# Side-chain swaps in a nanobody against a MIP18 family-like protein

The target is a MIP18 family-like domain-containing protein from Sphingobacteriaceae.

Target sequence: MKIDLTKPEASDQLKAVQVLMLVMDPELGINIVDMGLIYDINLTDPSRIVVTMTLSSSYCPMGDSIVHGVEKTLQQQFPQRAIIIELVWDPIWTPDRISEEGKSLLERE

Starting nanobody, numbered sequentially along the chain: QVQLVESGGGLVQAGGSLRLSCAASGSSSPINTMGWYRQAPGKQRELVATIMSGGYPIYADSVKGRFTISRDNAKNTVYLQMNSLKPEDTAVYYCRHRDVDYSGVYDYWGQGTQVTVSS

All structures and binding outcomes here are computed, and none comes from a measurement.

## Step 1. Y56M, R98L and Y102L

With Y56M, R98L and Y102L, computed binding goes down sharply, and the starting design remains the parent, the best design so far. In the parent, binder Y56 in CDR2 rests on target T94 and P95. In CDR3, R98 hydrogen-bonds to the backbone of target P26 and E27, and Y102 lies against target P61. Leucine cannot supply the hydrogen bonds of R98, a plausible cost, but the variant has no reliable pose and the swaps cannot be separated.

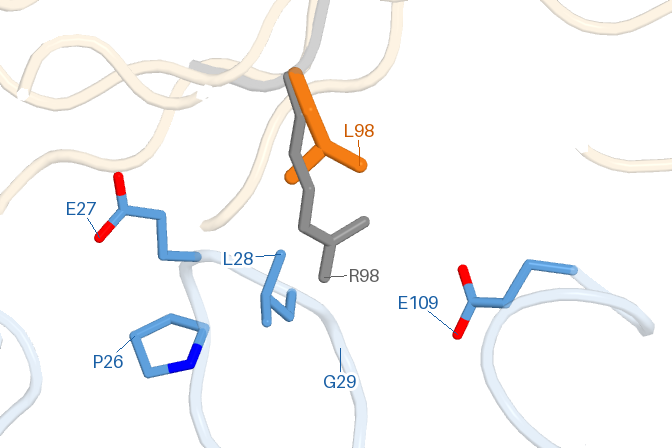
R98L overlaid on the parent's pose near target P26, E27 and L28, with the old side chain gray, the new one orange and target residues blue. The close-ups each come from a single predicted structure, whose polar contacts are dashed; the text counts only contacts that most of the models share.

## Step 2. Y56N and D101R

Y56N and D101R make predicted binding stronger, and both are carried forward. The smaller N56 keeps the contact with target P95, trades T94 for W93, and hydrogen-bonds to the backbone of target S56. In CDR3, D101 only grazes target P61 and M62, and R101 has no stable contact. Binder I58 gains target I98, while binder V105 leaves target P26. The new contacts suggest that a compact amide suits position 56, although the charge reversal at 101 may also contribute.

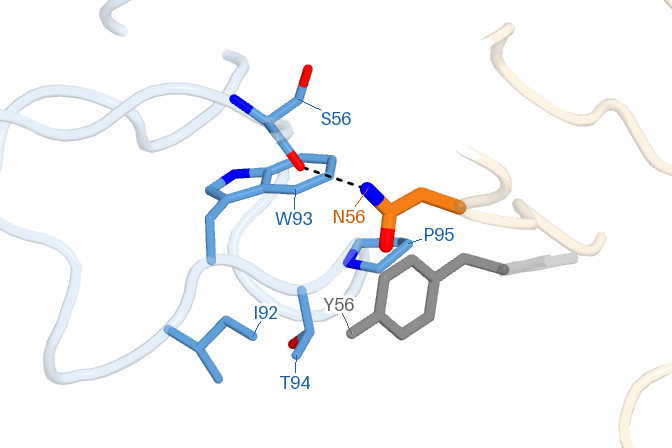
Y56N with target S56, W93, T94 and P95.

## Step 3. I31H, M52L and V100I

Computed binding goes up with I31H, M52L and V100I, giving a new parent. In CDR1, I31 touches target E27, P61 and M62, whereas H31 sits on C60 and P61. L52 preserves the methionine's packing against target E27, L28 and W93. The extra carbon of I100 extends its reach from target P26 alone to E27, P61 and M62 as well.

Binder T33 gains a hydrogen bond to target E27, and binder L47 meets target L106. Against this, binder D61 approaches the like-charged target E107, and binder Y37, N56 and I58 lose contacts with target L106, W93 and I98, respectively. Fuller coverage of the proline and methionine surface may explain the gain, but no swap is isolated.

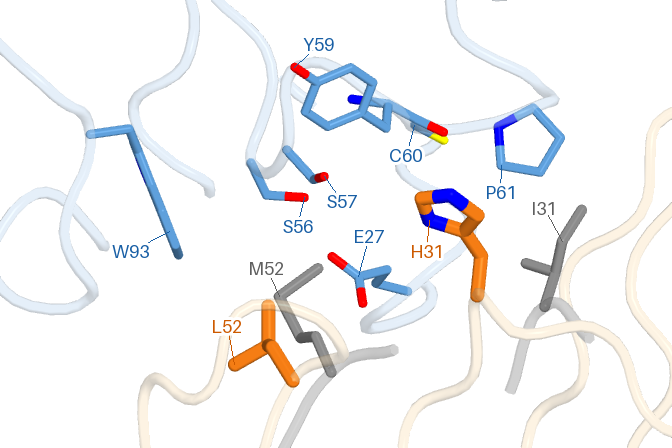
M52L and I31H with target E27, C60, P61 and W93.

## Step 4. T33S and Y102F

Predicted binding is weaker after T33S and Y102F, so the parent stays. Binder T33 in CDR1 hydrogen-bonds to target E27, including its backbone, while S33 merely rests against it. Serine retains a hydroxyl, but may orient it less well without the threonine methyl. F102 packs on target P61 just as tyrosine does, and binder I58 loses target L106. The missing hydrogen bonds are a possible cause, though Y102F is not ruled out.

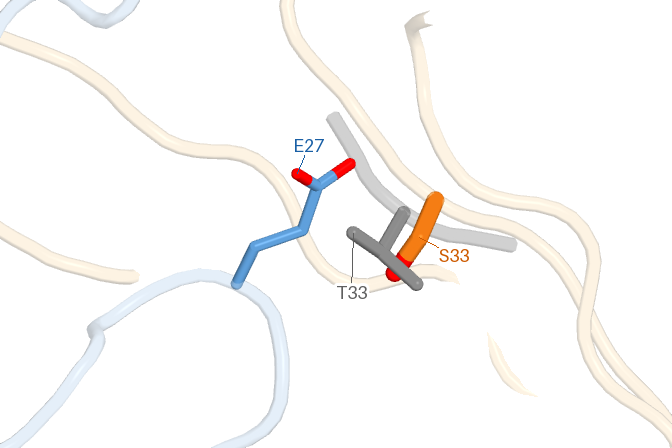
T33S beside target E27.

## Step 5. L52M, N56K and R98N

L52M, N56K and R98N send computed binding far down and are discarded. No dependable pose remains. Methionine has already been accommodated at 52, which directs suspicion to the other swaps. Lysine puts a long, charged chain where binder N56 meets target P95, and asparagine is probably too short to reproduce the bonds from binder R98 to the backbone of target P26 and E27.

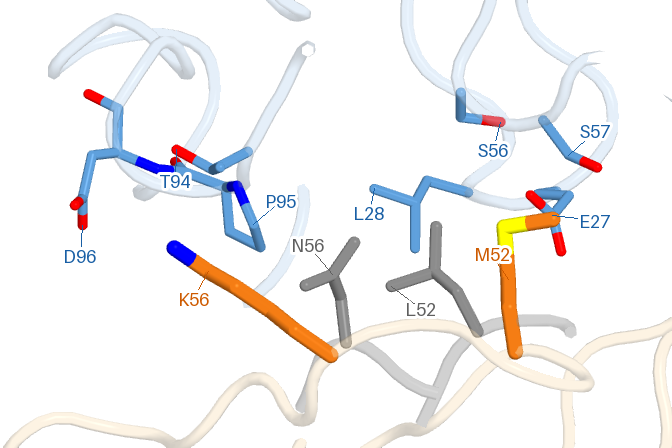
L52M and N56K overlaid on the parent's pose near target E27, L28, S56 and P95.

## Step 6. L52R and S53G

The CDR2 swaps L52R and S53G leave predicted binding much weaker, and neither is kept. In the parent, L52 fits against target E27, L28 and W93, while S53 hydrogen-bonds to E27 through both backbone and side chain. Arginine brings charge into a largely nonpolar spot, and glycine removes the hydroxyl and loosens the loop. Either could explain why the model cannot place the variant with confidence.

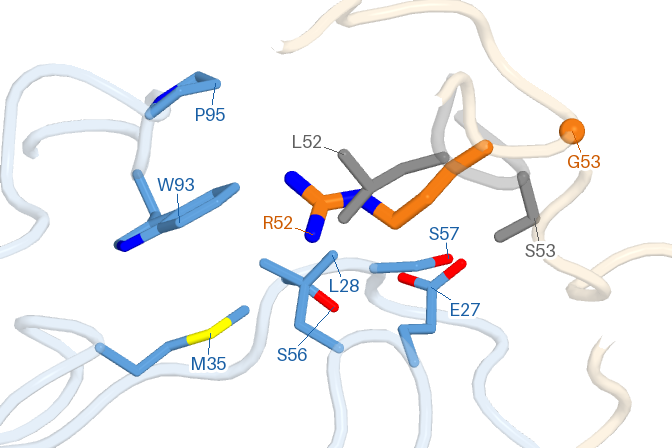
L52R and S53G overlaid on the parent's pose near target E27, L28 and W93.

## Step 7. T50H and V105A

With T50H and V105A, computed binding goes down, and the parent is retained. H50 in CDR2 packs against target L28, which threonine only brushes. In CDR3, V105 lies on target P26, but the shorter A105 hardly reaches P26 or M62. Binder T33 and R98 both lose their hydrogen bonds to the target E27 backbone, and binder I58 loses target L106. The added contact at 50 apparently does not offset these losses.

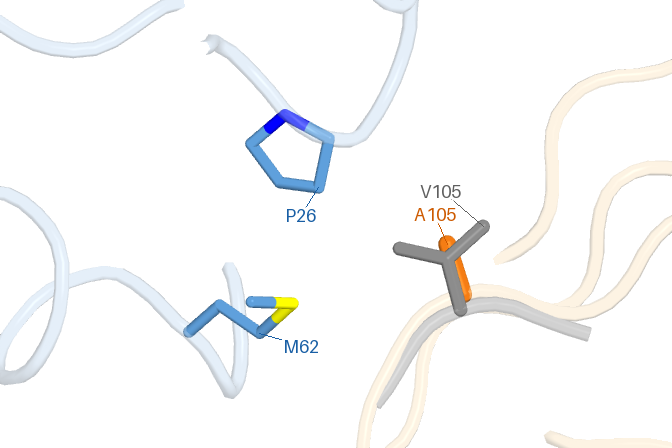
V105A with target P26 and M62.

## Step 8. L52F and R96Q

A large drop in computed binding follows L52F and R96Q, which are set aside. Phenylalanine may be too bulky for the space that binder L52 occupies against target E27, L28 and W93. Neutral glutamine cannot maintain the salt bridge from R96 in CDR3 to target E109. Without a trustworthy pose, the two explanations remain open.

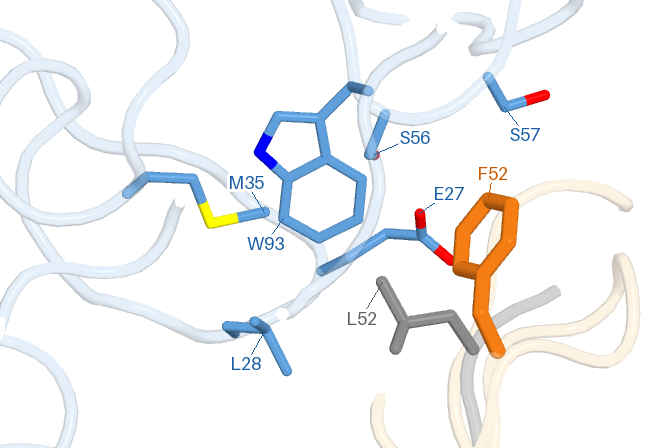
L52F overlaid on the parent's pose near target E27, L28 and W93.

## Step 9. S53A, N56R and Y102W

S53A, N56R and Y102W give far weaker predicted binding, leaving the parent unchanged. Alanine lacks the hydroxyl that binder S53 offers target E27. Arginine greatly lengthens the side chain beside target P95, and tryptophan enlarges the ring against target P61. The pose is unreliable, but the parallel with step 6 hints that the serine matters.

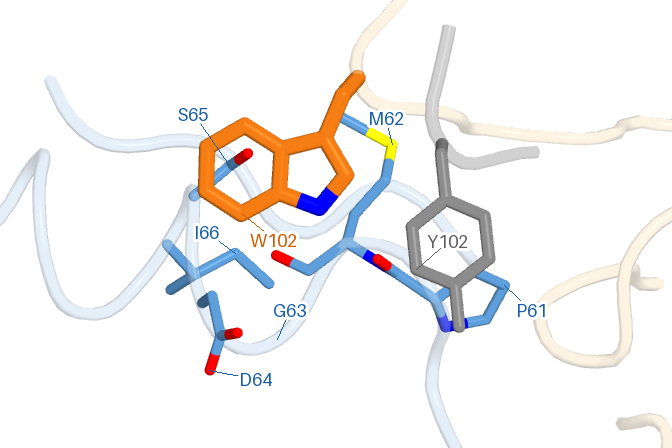
Y102W overlaid on the parent's pose near target P61, M62 and G63.

## Step 10. H31T and R98T

Computed binding goes down steeply with H31T and R98T, and both are dropped. Threonine offers less surface than the binder H31 ring on target C60 and P61. At 98 it probably falls short of the target P26 and E27 backbone. As with the earlier replacements of R98, the model finds no convincing pose, though again another swap is involved.

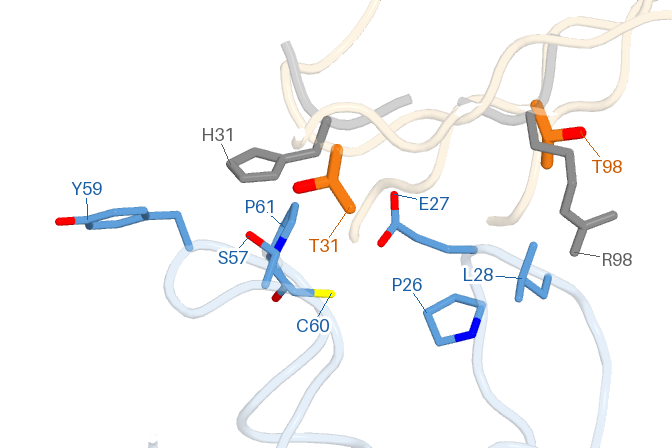
H31T and R98T overlaid on the parent's pose near target P26, E27, C60 and P61.

## Step 11. G54E and P57I

Predicted binding is stronger with G54E and P57I, both in CDR2, and this variant becomes the parent. G54 has no stable contact, whereas E54 lies against target S57 and hydrogen-bonds to target S57 and S58, including the S58 backbone. A carboxylate is a good acceptor for such a serine-rich loop. Binder I57, like the proline, only skims target P95.

Binder T33 loses its bond to the target E27 backbone, and binder I58 loses target L106. The glutamate is the more visible source of the gain, but removing a proline could also help the loop adjust.

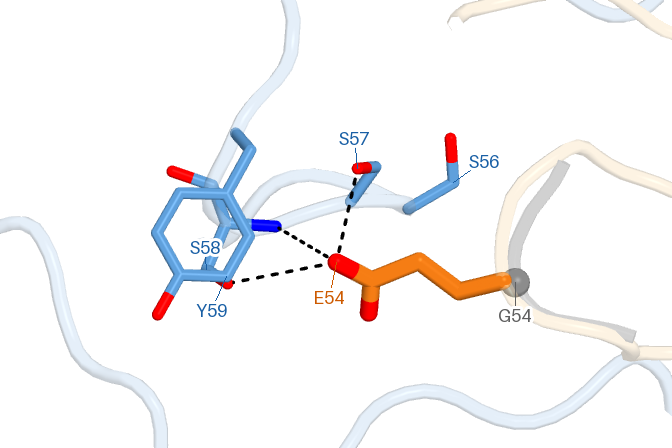
G54E with target S56, S57, S58 and Y59.

## Step 12. E54R and I100V

After E54R and I100V, predicted binding is much weaker, so the parent stands. The variant has no credible pose. Arginine replaces the acceptor facing target S57 and S58 with a larger, positive donor. Valine trims the side chain covering target P26, E27, P61 and M62. Because earlier parents tolerate V100, E54R is the likelier cause of so large a loss.

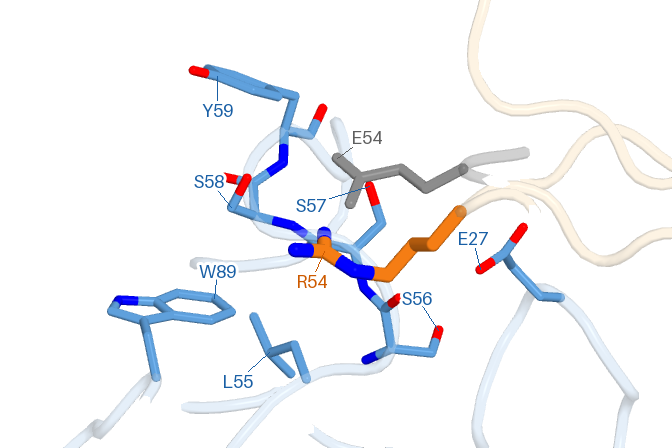
E54R overlaid on the parent's pose near target S56, S57 and S58.

## Step 13. M34W and Y106T

M34W in CDR1 and Y106T in CDR3 make computed binding go up, and both pass to the new parent. Neither position holds a steady contact with the target, before or after. Binder I58 regains target L106, but E54 loses its hydrogen bonds to target S58, and R98 loses its bond to the target P26 backbone. These contacts do not explain the gain; an indirect effect on loop shape is possible.

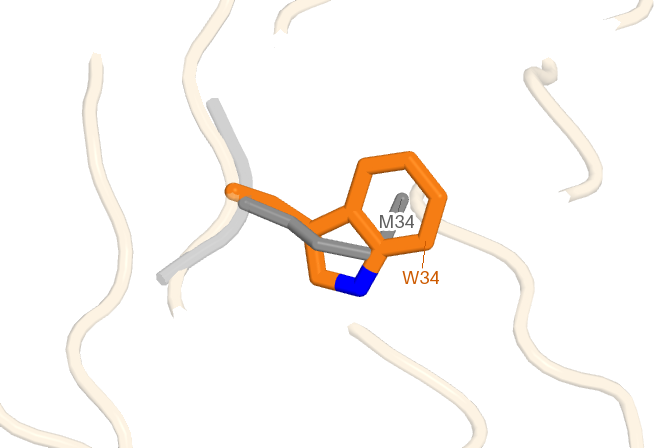
M34W, with no target residue close enough to be drawn.

## Step 14. I57L and I100L

With I57L and I100L, predicted binding is weaker, and the isoleucines stay. Binder position 57 remains marginal to target P95. L100 keeps target P26 and E27 but gives up P61 and M62, while binder H31 exchanges target C60 for Y59. Since leucine and isoleucine are isomers, the loss suggests that branching matters at 100, although I57L may share responsibility.

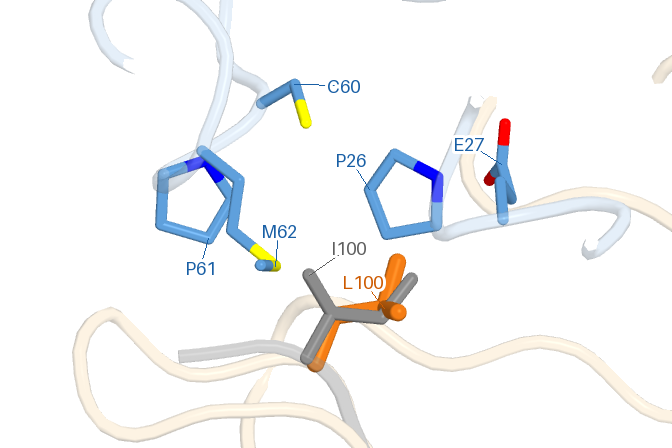
I100L with target P26, E27, P61 and M62.

## Step 15. R98L and Y102L

R98L and Y102L bring computed binding down sharply and are not adopted. In this parent, binder R98 packs against target E27 and hydrogen-bonds to its backbone, whereas Y102 barely reaches target P61 and M62. No reliable pose survives, as in step 1, this time without Y56M. The slight contact at 102 points toward the arginine as the more important loss.

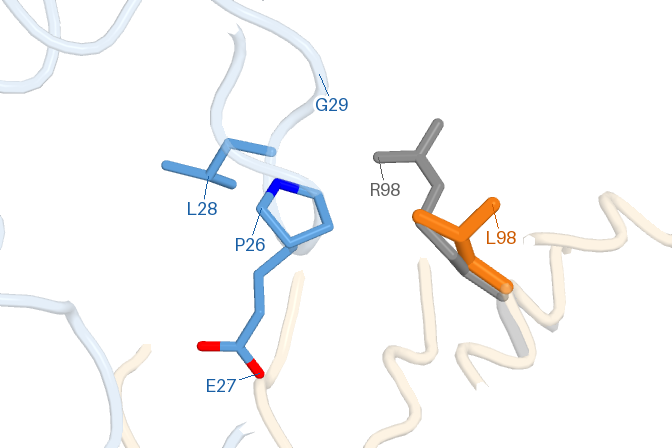
R98L overlaid on the parent's pose near target P26, E27, L28 and G29.

## Step 16. H31V, I100R and G104I

Predicted binding is far weaker with H31V, I100R and G104I, and the parent is kept. Valine removes the ring lying on target C60 and P61. Arginine places a charge where binder I100 covers target P26, E27, P61 and M62. Isoleucine adds bulk at a CDR3 glycine that just grazes target M62. The pose is too uncertain to apportion the effect.

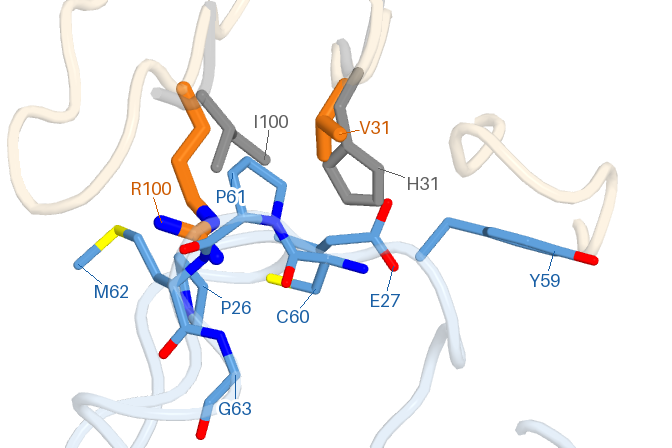
I100R and H31V overlaid on the parent's pose near target P26, C60, P61 and M62.

## The final design and what the target favors

The best design comes from step 13. It carries I31H, M34W, M52L, G54E, Y56N, P57I, V100I, D101R and Y106T. Its predicted binding is far stronger than that of the starting nanobody, and its interface is modelled with confidence.

Final sequence: QVQLVESGGGLVQAGGSLRLSCAASGSSSPHNTWGWYRQAPGKQRELVATILSEGNIIYADSVKGRFTISRDNAKNTVYLQMNSLKPEDTAVYYCRHRDIRYSGVTDYWGQGTQVTVSS

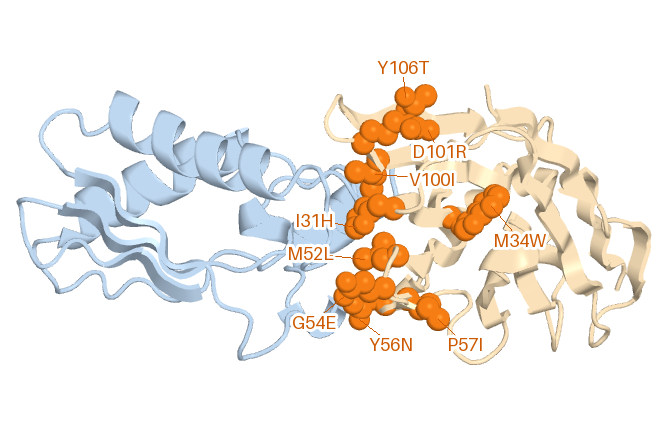
The final complex, with the target pale blue, the binder pale orange and side chains that differ from the start as orange spheres.

The predictions favor a binder that surrounds target E27, with hydrogen bonds from serine at 53 and arginine at 98, and threonine at 33 packed alongside. An acceptor such as glutamate at 54 suits target S57, and a compact asparagine at 56 suits target W93 and P95.

Around this polar core, they favor closely fitted packing. Binder L52 meets target L28 and W93, and binder I58 spans target L28, P95, I98 and L106. Binder H31 covers target C60 and P61, I100 bridges target P26 to P61 and M62, and V105 adds to the cover on P26. Framework residues Y37 and L47 rest on target E109 and L106, respectively.

The predictions disfavor variants that replace R98, remove the hydroxyl at 53, put arginine or phenylalanine at 52, or place long positive side chains at 54, 56 or 100. Because every step combines swaps, these preferences for individual positions remain inferences.